# Fitting a nanobody to a greasy patch edged with arginines

This site on a Sphingomonas nucleotidyltransferase family protein poses a mixed chemical problem. Leucines, methionines and prolines form a nonpolar surface, while arginines lie beside it. A binder has to cover the greasy part without cutting those charges off from water or a polar partner.

Target sequence: MRVAVVLAAGRSRRFGRQNKLLARIGALSLIERTLAIARAAPVARVIVVTGHGRAAVTRAARGPRTTIVRARDHAEGMGASLRAALRALRPCERQMLLFLGDMPAVPPGMAGRLARALRAGDAGVRPAYRGRPGHPVLLRLPPPMVPKGDAGPGRGLAMRTVAGPRGCVQDIDTRQMLIRLAPKQSIVR

Starting nanobody (VHH): QVQLVESGGGMVQPGGSLRLSCAASGFIVDYYIMSWVRRAPGKGPEWVSYILDNSGTIDYADSVKGRFTISRDNAKNTLYLQMNSLKPEDTALYYCARTAILPGFELDVIWGQGTQVTVSS

The predicted pose of the binder on its target:
């Protein structure tokens, strides 16, 4: 069973006082756009990991097949968010499709392509754009076994890449980047 | 330093039981996927069981369901595999493994050295 995870706990200090995930491109916030992509993916449900801006991000994240979990405050950062996602998994949920909440330009079809590209021996699949590893990332949990008898611990895990467009590596981390992506009237505070 | 040390293997007759232990140091087990993996002679590695850090999420390979039980003791930082009704097909080198997702979304797996289980008449 495959589950989408949207990581929405981080803050961008370069975006000013507001949570950038609530900034709008047209009628939808960044988080709402990313969730639309995640919900359209071939997944059983969506887990949203929150932290900063809890009430407003939580309200924006509500929707069908969505579970909201909180990253713990004293261990902020990507590690805390990933641990919170793992705790929310069911035993049958052995594929995790990871999205960043600030990447509204991920193509809607990318998740389906990743799911079809995953092979039995792969630990995961992700897009790459001009050599840059991108998002979303599909992970097999637990990962496939070490393929060789002499491989050491933590070695030989394959993360396969497939070609993906610029939207797979394009996050929003300043207000200027948001303006460049949106119609003139669509940016809100 | 992160370390996993398996113990409790040995020789046993079919129908017998063994309990494997995996002592962990250098990390907190309840934040990681912990698993047992085995490698039978002439075969590639086979995933046996895992336990997620939420302690309620456990799964087994079909070949061992109902016979093997994974558990952990967070106070001792130790993972266990209780193996009952052992069969010759269970003969293998058994490894404990820790899986983490790194910030770059890469998987990091750490293995122990393994403990041998031999089931024969």
């Amino acid at each position: 069973m495959r589950v989408a995870v949207v990581l929405a706990a981080g803050r961008s200090r370069r975006f000013g006082r507001q949570n950038k995930l609530l900034a709008r491109i047209g009628a939808l916030s960044l988080i709402e756009r990313t969730l639309a992509i995640a919900r359209a993916a071939p997944v059983a449900r969506v887990i949203v990991v929150t932290g900063h801006g809890r009430a407003a991000v939580t309200r924006a994240a509500r929707g069908p097949r969505t579970t909201i979990v909180r990253a713990r405050d004293h261990a902020e950062g990507m590690g805390a968010s990933l641990r919170a996602a793992l705790r929310a998994l069911r035993p049958c949920e052995r594929q995790m499709l990871l999205f960043l909440g600030d990447m509204p330009a991920v193509p809607p079809g990318m998740a389906g392509r990743l799911a079809r590209a995953l092979r039995a021996g792969d630990a995961g699949v992700r897009p790459a754009y001009r050599g840059r590893p991108g998002h979303p990332v599909l992970l097999r949990l637990p990962p496939p076994m070490v393929p060789k008898g002499d491989a050491g611990p933590g070695r030989g895990l394959a993360m396969r890449t497939v070609a993906g467009p610029r939207g797979c590596v394009q996050d929003i981390d300043t207000r200027q980047m948001l303006i460049r992506l949106a119609p003139k009237q669509s940016i809100v505070r | 330093q992160v370390q996993l040390v398996e113990s409790g293997g040995g020789m046993v007759q079919p129908g017998g039981s063994l309990r494997l232990s995996c002592a962990a140091s250098g990390f907190i087990v309840d934040y990681y996927i912990m698993s047992w993996v085995r490698r039978a002679p002439g075969k590639g590695p086979e995933w046996v069981s895992y336990i997620l850090d939420n302690s309620g999420t456990i799964d087994y390979a079909d070949s061992v369901k109902g016979r093997f039980t994974i558990s952990r003791d967070n106070a001792k930082n130790t993972l266990y595999l209780q193996m009952n009704s052992l069969k010759p097909e269970d003969t293998a080198l058994y490894y404990c493994a820790r899986t983490a997702i790194l910030p770059g979304f890469e998987l990091d797996v750490i293995w122990g050295q393994g403990t041998q289980v031999t089931v024969s008449s």

Nothing here is measured: every structure and outcome is computed. Numbering is sequential along each chain and follows no antibody scheme. Each round makes one or more swaps in the working design, the best nanobody so far. Target residues are labelled as such, and all others belong to the binder.

## Round 1: S55→G + T57→S + L107→P

In CDR2, S55 has no steady partner, while T57 touches target P91 and hydrogen-bonds to the backbone of target L89. In CDR3, L107 rests on target A123, L139 and P143. Following these swaps, the nanobody is predicted to bind less tightly, so they are dropped.

No reliable pose emerges. Proline may bend CDR3 and give up leucine's packing, though its share cannot be separated.

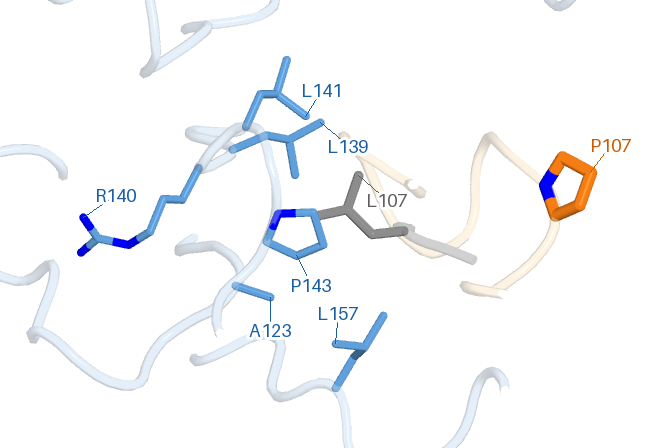
L107→P laid onto the earlier pose, with the old side chain gray, the new one orange, and target residues including A123, L139 and P143 blue. In every panel, a dashed line is a polar contact in that particular model; a bond that most other predictions lack is treated as absent in the text.

## Round 2: N54→Y

N54 in CDR2 lies against R87 on a target helix. After N54→Y, the binder likely binds about as before, and the working design stands.

The tyrosine meets target L86, while D53 loses its packing and salt bridge with target R87. The gain and loss may cancel.

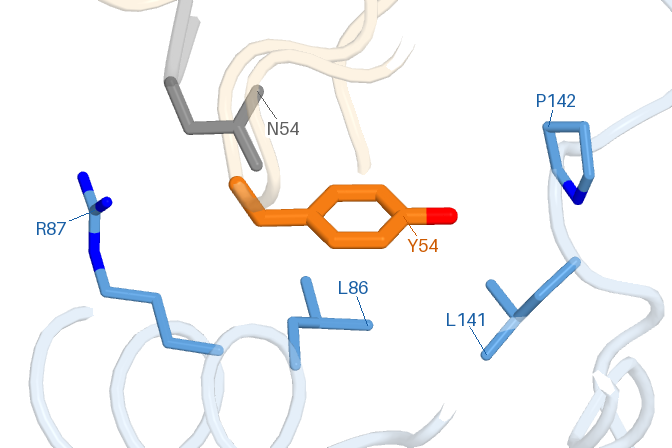
N54→Y near target L86 and R87, with the old binder laid onto the new pose.

## Round 3: D53→K + D108→F + I110→V

D53 in CDR2 pairs with target R87, while D108 and I110 in CDR3 make no lasting contact. Note: this set is expected to weaken the complex greatly, and it is not kept.

The variant cannot be placed with confidence. Lysine beside an arginine suggests charge repulsion, although the other swaps could also disturb CDR3.

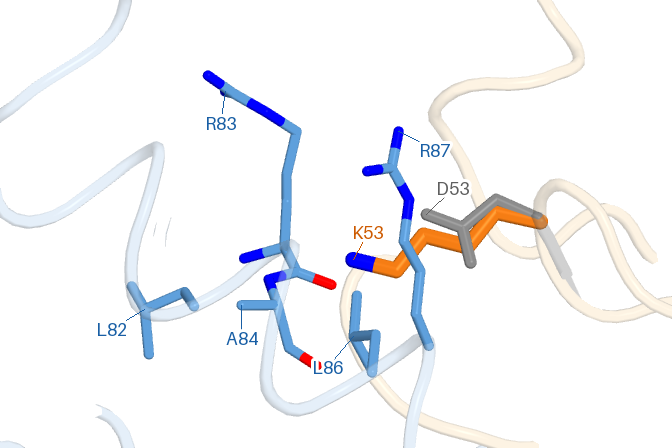
D53→K laid onto the earlier pose, near target R83, L86 and R87.

## Round 4: P103→I

P103 in CDR3 sits against target M78. Relative to the working design, P103→I weakens the predicted association, so proline stays.

The new contacts are uncertain. Isoleucine is also nonpolar, which suggests that proline's compact shape or its restraint on the loop is what matters.

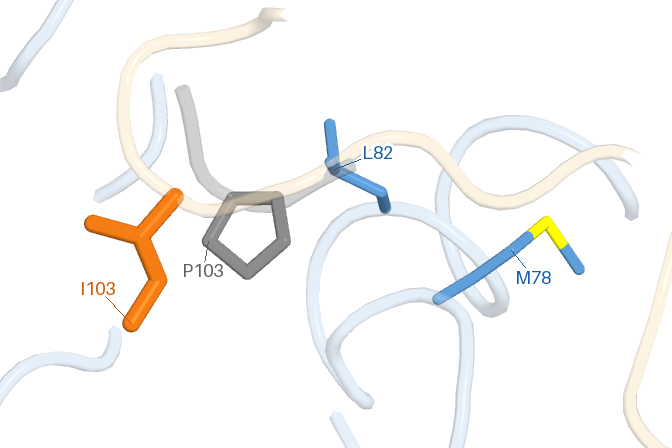
P103→I beside target M78 and L82.

## Round 5: P103→F + G104→Q + L107→A

Within CDR3, P103 touches target M78, the G104 backbone hydrogen-bonds to target R126, and L107 covers target A123, L139 and P143. The predicted binding outlook is strongly negative, and the set is discarded.

There is no dependable pose to inspect. Phenylalanine removes the proline's restraint and alanine shortens a packing side chain, either of which could be costly.

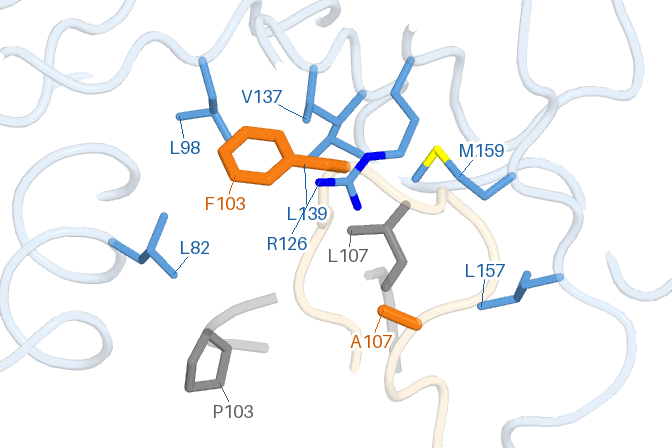
P103→F + L107→A laid onto the earlier pose, with target L82, R126, L139 and L157.

## Round 6: T57→V + F105→S + V109→Q

T57 contacts target L89 and P91. In CDR3, F105 nestles among target L7, M78, L82, L98, L100, H135 and V137, and V109 touches target L157. Following these swaps, the nanobody is expected to bind less tightly, so none is kept.

The pose is unresolved. A small polar serine would plausibly leave the largely hydrophobic pocket underfilled.

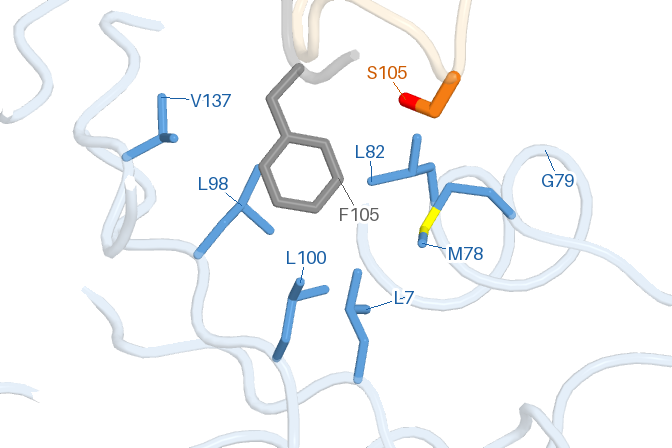
F105→S laid onto the earlier pose, among target L7, M78, L98, L100 and V137.

## Round 7: I58→V

I58 in CDR2 only grazes target P91. After I58→V, predicted binding is about the same, and the working design keeps isoleucine.

Valine grazes the same proline, as fits a peripheral position. Elsewhere, framework Y95 meets target P147 and E106 loses its salt bridge to target R126.

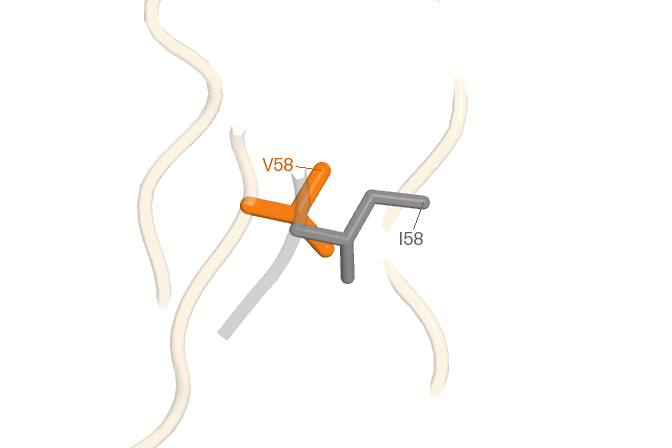
I58→V, with no target residue close enough to draw.

## Round 8: L52→I + G104→E + E106→I

L52 in CDR2 leans on target L89. The G104 backbone and E106 side chain both engage target R126, and E106 also touches target M159. Note: these swaps are expected to weaken the complex sharply, and they are set aside.

No trustworthy pose shows why. Moving the acid along CDR3 and introducing branching next to the backbone might distort the loops.

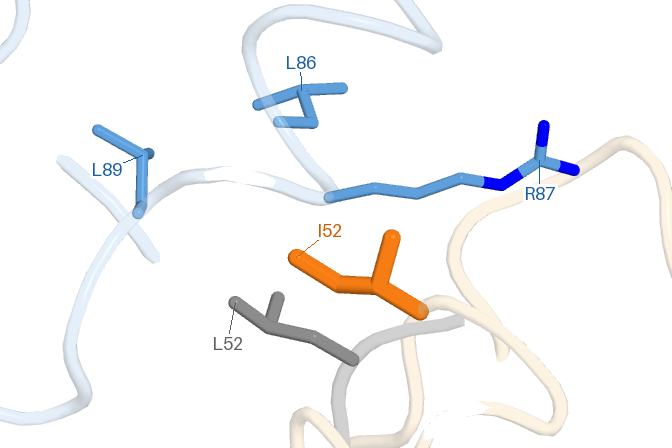
L52→I near target L86, R87 and L89.

## Round 9: Y50→M + F105→I + E106→L

Y50 in CDR2 rests on target P142, F105 fills the hydrophobic pocket, and E106 meets target R126 and M159. Relative to the working design, the set weakens the computed association and is dropped.

Its placement is uncertain. All the replacements are nonpolar, so greasiness alone seems insufficient, and the aromatic shapes may matter.

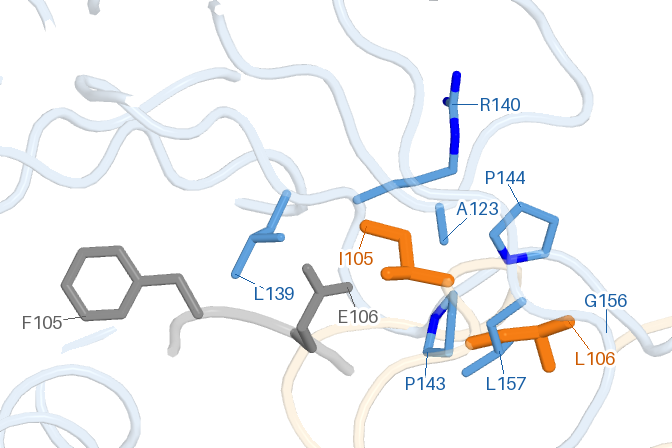
F105→I + E106→L laid onto the earlier pose, with target A123, L139, P143 and L157.

## Round 10: N54→D + T57→V + V109→Y

N54 touches target R87, T57 meets target L89 and P91, and V109 lies on target L157. The modelled binding outlook is strongly negative, so the working design holds.

New contacts cannot be assigned. An acid near arginine looks reasonable, but tyrosine may crowd position 109 and valine lacks threonine's hydroxyl. The cause remains open.

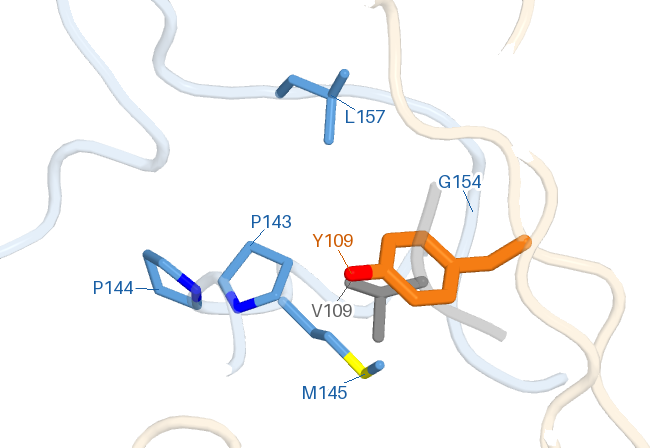
V109→Y near target P143, M145 and L157.

## Round 11: Y31→F + I58→A + G104→S

Y31 in CDR1 lies against target R83, I58 brushes target P91, and the G104 backbone bonds to target R126. Following these swaps, the nanobody is predicted to bind more tightly and becomes the working design.

Each new residue keeps its predecessor's contact. T57 loses its hydrogen bond to target L89, and E106 its salt bridge to target R126. These contacts do not explain the gain.

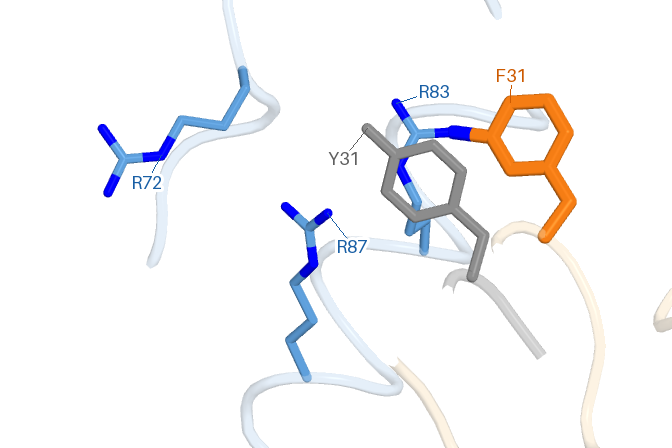
Y31→F near target R72, R83 and R87.

## Round 12: D59→V

In the new working design, D59 of CDR2 touches target P91 and forms a salt bridge with target R94. After D59→V, the binder is expected to bind much as before, so aspartate stays.

Valine keeps the proline contact without the bridge. Framework P45 gains target M145, while Y50 loses a hydrogen bond to target P91 and L107 leaves target A123. The charge pair appears dispensable.

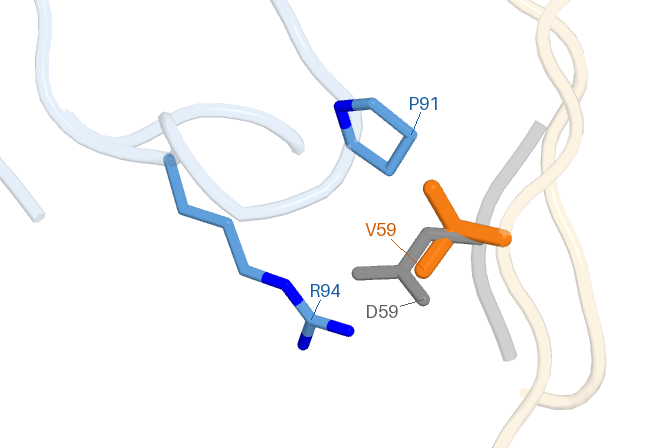
D59→V beside target P91 and R94.

## Round 13: F105→G

F105 occupies the pocket lined by target L7, M78, L98, L100, H135 and V137. Note: F105→G is expected to weaken the complex severely, and phenylalanine is retained.

No convincing pose results, but this lone swap isolates the position. Glycine probably both empties the pocket and loosens CDR3, consistent with the losses in sets carrying serine or isoleucine here.

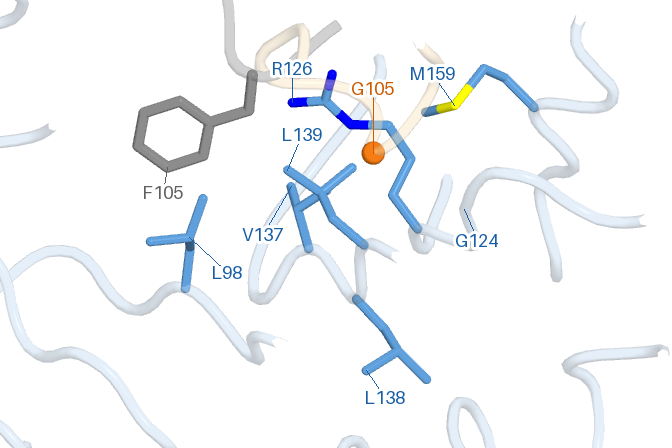
F105→G laid onto the earlier pose, with target L98, R126, V137 and L139.

## Round 14: F31→Y + D53→P + T99→I

F31 touches target R83, D53 touches target R87, and T99 in CDR3 touches target P143. Relative to the working design, these swaps greatly strengthen the predicted association, and all are carried forward.

I99 spans target P142, P143 and M145, a nonpolar stretch that plausibly suits isoleucine better than threonine. P53 meets target L86 and R87 and may stiffen CDR2. Y31 hydrogen-bonds to target R72 and lies against target R83 and R87, while D30 gains a salt bridge to target R87. W47 and L52 lose some packing. No single swap can take the credit.

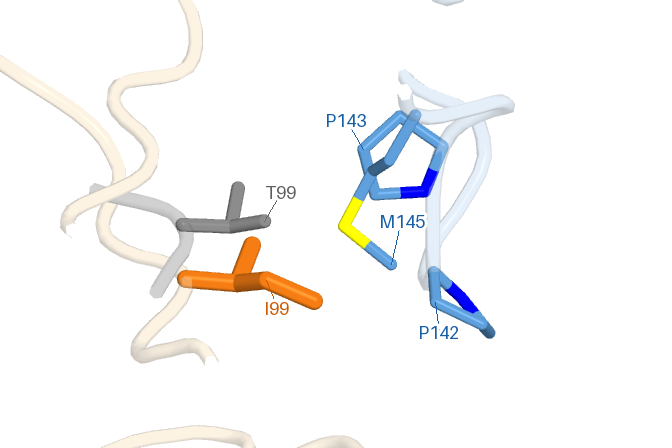
T99→I beside target P142, P143 and M145.

## Round 15: Y31→F + Y50→T + S104→Q

Y31 engages target R72, R83 and R87, Y50 meets target R94 and P142, and the S104 backbone bonds to target R126. The predicted binding outlook is roughly neutral, and the working design is unchanged.

F31 retains only target R83, T50 just brushes target P142, and D30 lets go of target R87. Renewed packing by W47 and L52 may compensate. Q104 keeps the backbone bond, suggesting that glutamine was not the main problem in round 5.

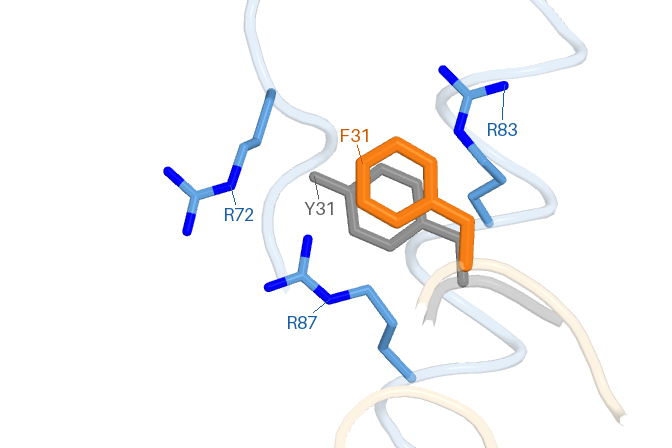
Y31→F with target R72, R83 and R87.

## Round 16: N54→E

N54 now lies against target R87 and hydrogen-bonds to it. Following N54→E, the nanobody is predicted to bind more tightly, and the swap enters the working design.

E54 forms salt bridges with target R72, R83 and R87. D30 and Y31 give up target R87, while W47 and L52 regain packing. Charge complementarity is the likely benefit, which tyrosine could not offer. Aspartate in round 10 had the same charge but a shorter reach, different neighbours and accompanying swaps.

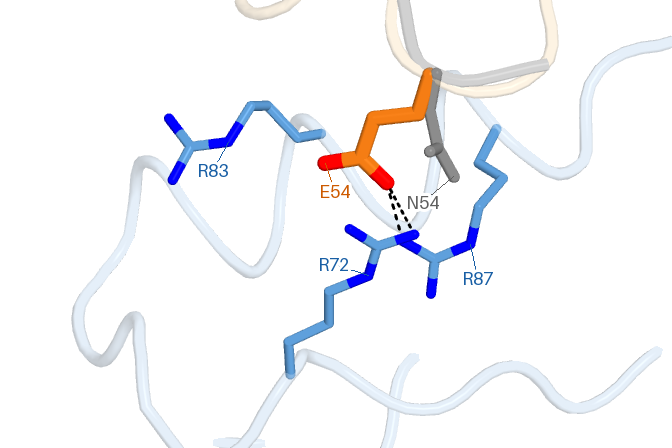
N54→E among target R72, R83 and R87, with the old binder laid onto the new pose.

## Round 17: Y50→I + S55→Q + P103→M

Y50 covers target L141 and P142, S55 touches target R87, and P103 rests on target M78. After these swaps, the binder is expected to bind more loosely, so they are dropped.

I50 keeps only target P142, Q55 has no steady partner, and M103 still reaches target M78. Despite some gains in CDR2, I33 loses target L141 and I101 loses target M96. Thinner hydrophobic packing and loss of the proline, as in round 4, may be responsible.

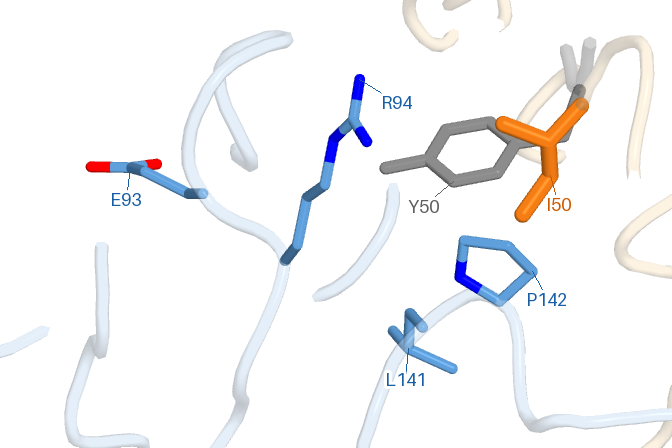
Y50→I near target R94, L141 and P142.

## What the predictions favor

The best design overall comes from round 16 and carries D53→P + N54→E + I58→A + T99→I + G104→S. Its interface is modelled with confidence, and its predicted binding is far better than that of the starting nanobody.

Final sequence: QVQLVESGGGMVQPGGSLRLSCAASGFIVDYYIMSWVRRAPGKGPEWVSYILPESGTADYADSVKGRFTISRDNAKNTLYLQMNSLKPEDTALYYCARIAILPSFELDVIWGQGTQVTVSS

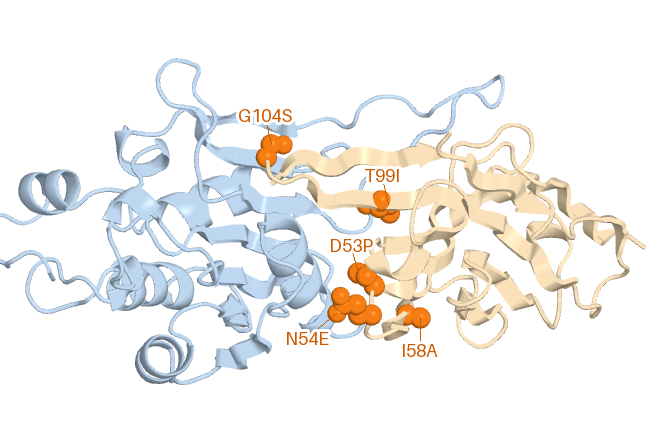
The whole final complex, with the target pale blue, the binder pale orange, and side chains that differ from the start as orange spheres.

The predictions favor a hydrophobic CDR3 of a particular shape, with F105 in the pocket and P103 against target M78. Single swaps support both. I99, I101, L107 and V109 extend the nonpolar surface, though none is tested alone. Framework V37, P45, W47 and W111 add cover along the target loop from P142 to P147.

At the charged edge, they favor glutamate at position 54, reaching target R72, R83 and R87, alongside P53 and an aromatic residue at 31. Position 104 bonds through its backbone and accommodates glycine, serine or glutamine. Positions 58 and 59 also seem tolerant, and the salt bridges of D59 and E106 appear optional.

They disfavor removing the ring of F105 or replacing P103. On the weaker evidence of combined swaps, they also argue against lysine at 53, proline or alanine at 107, and glutamine or tyrosine at 109.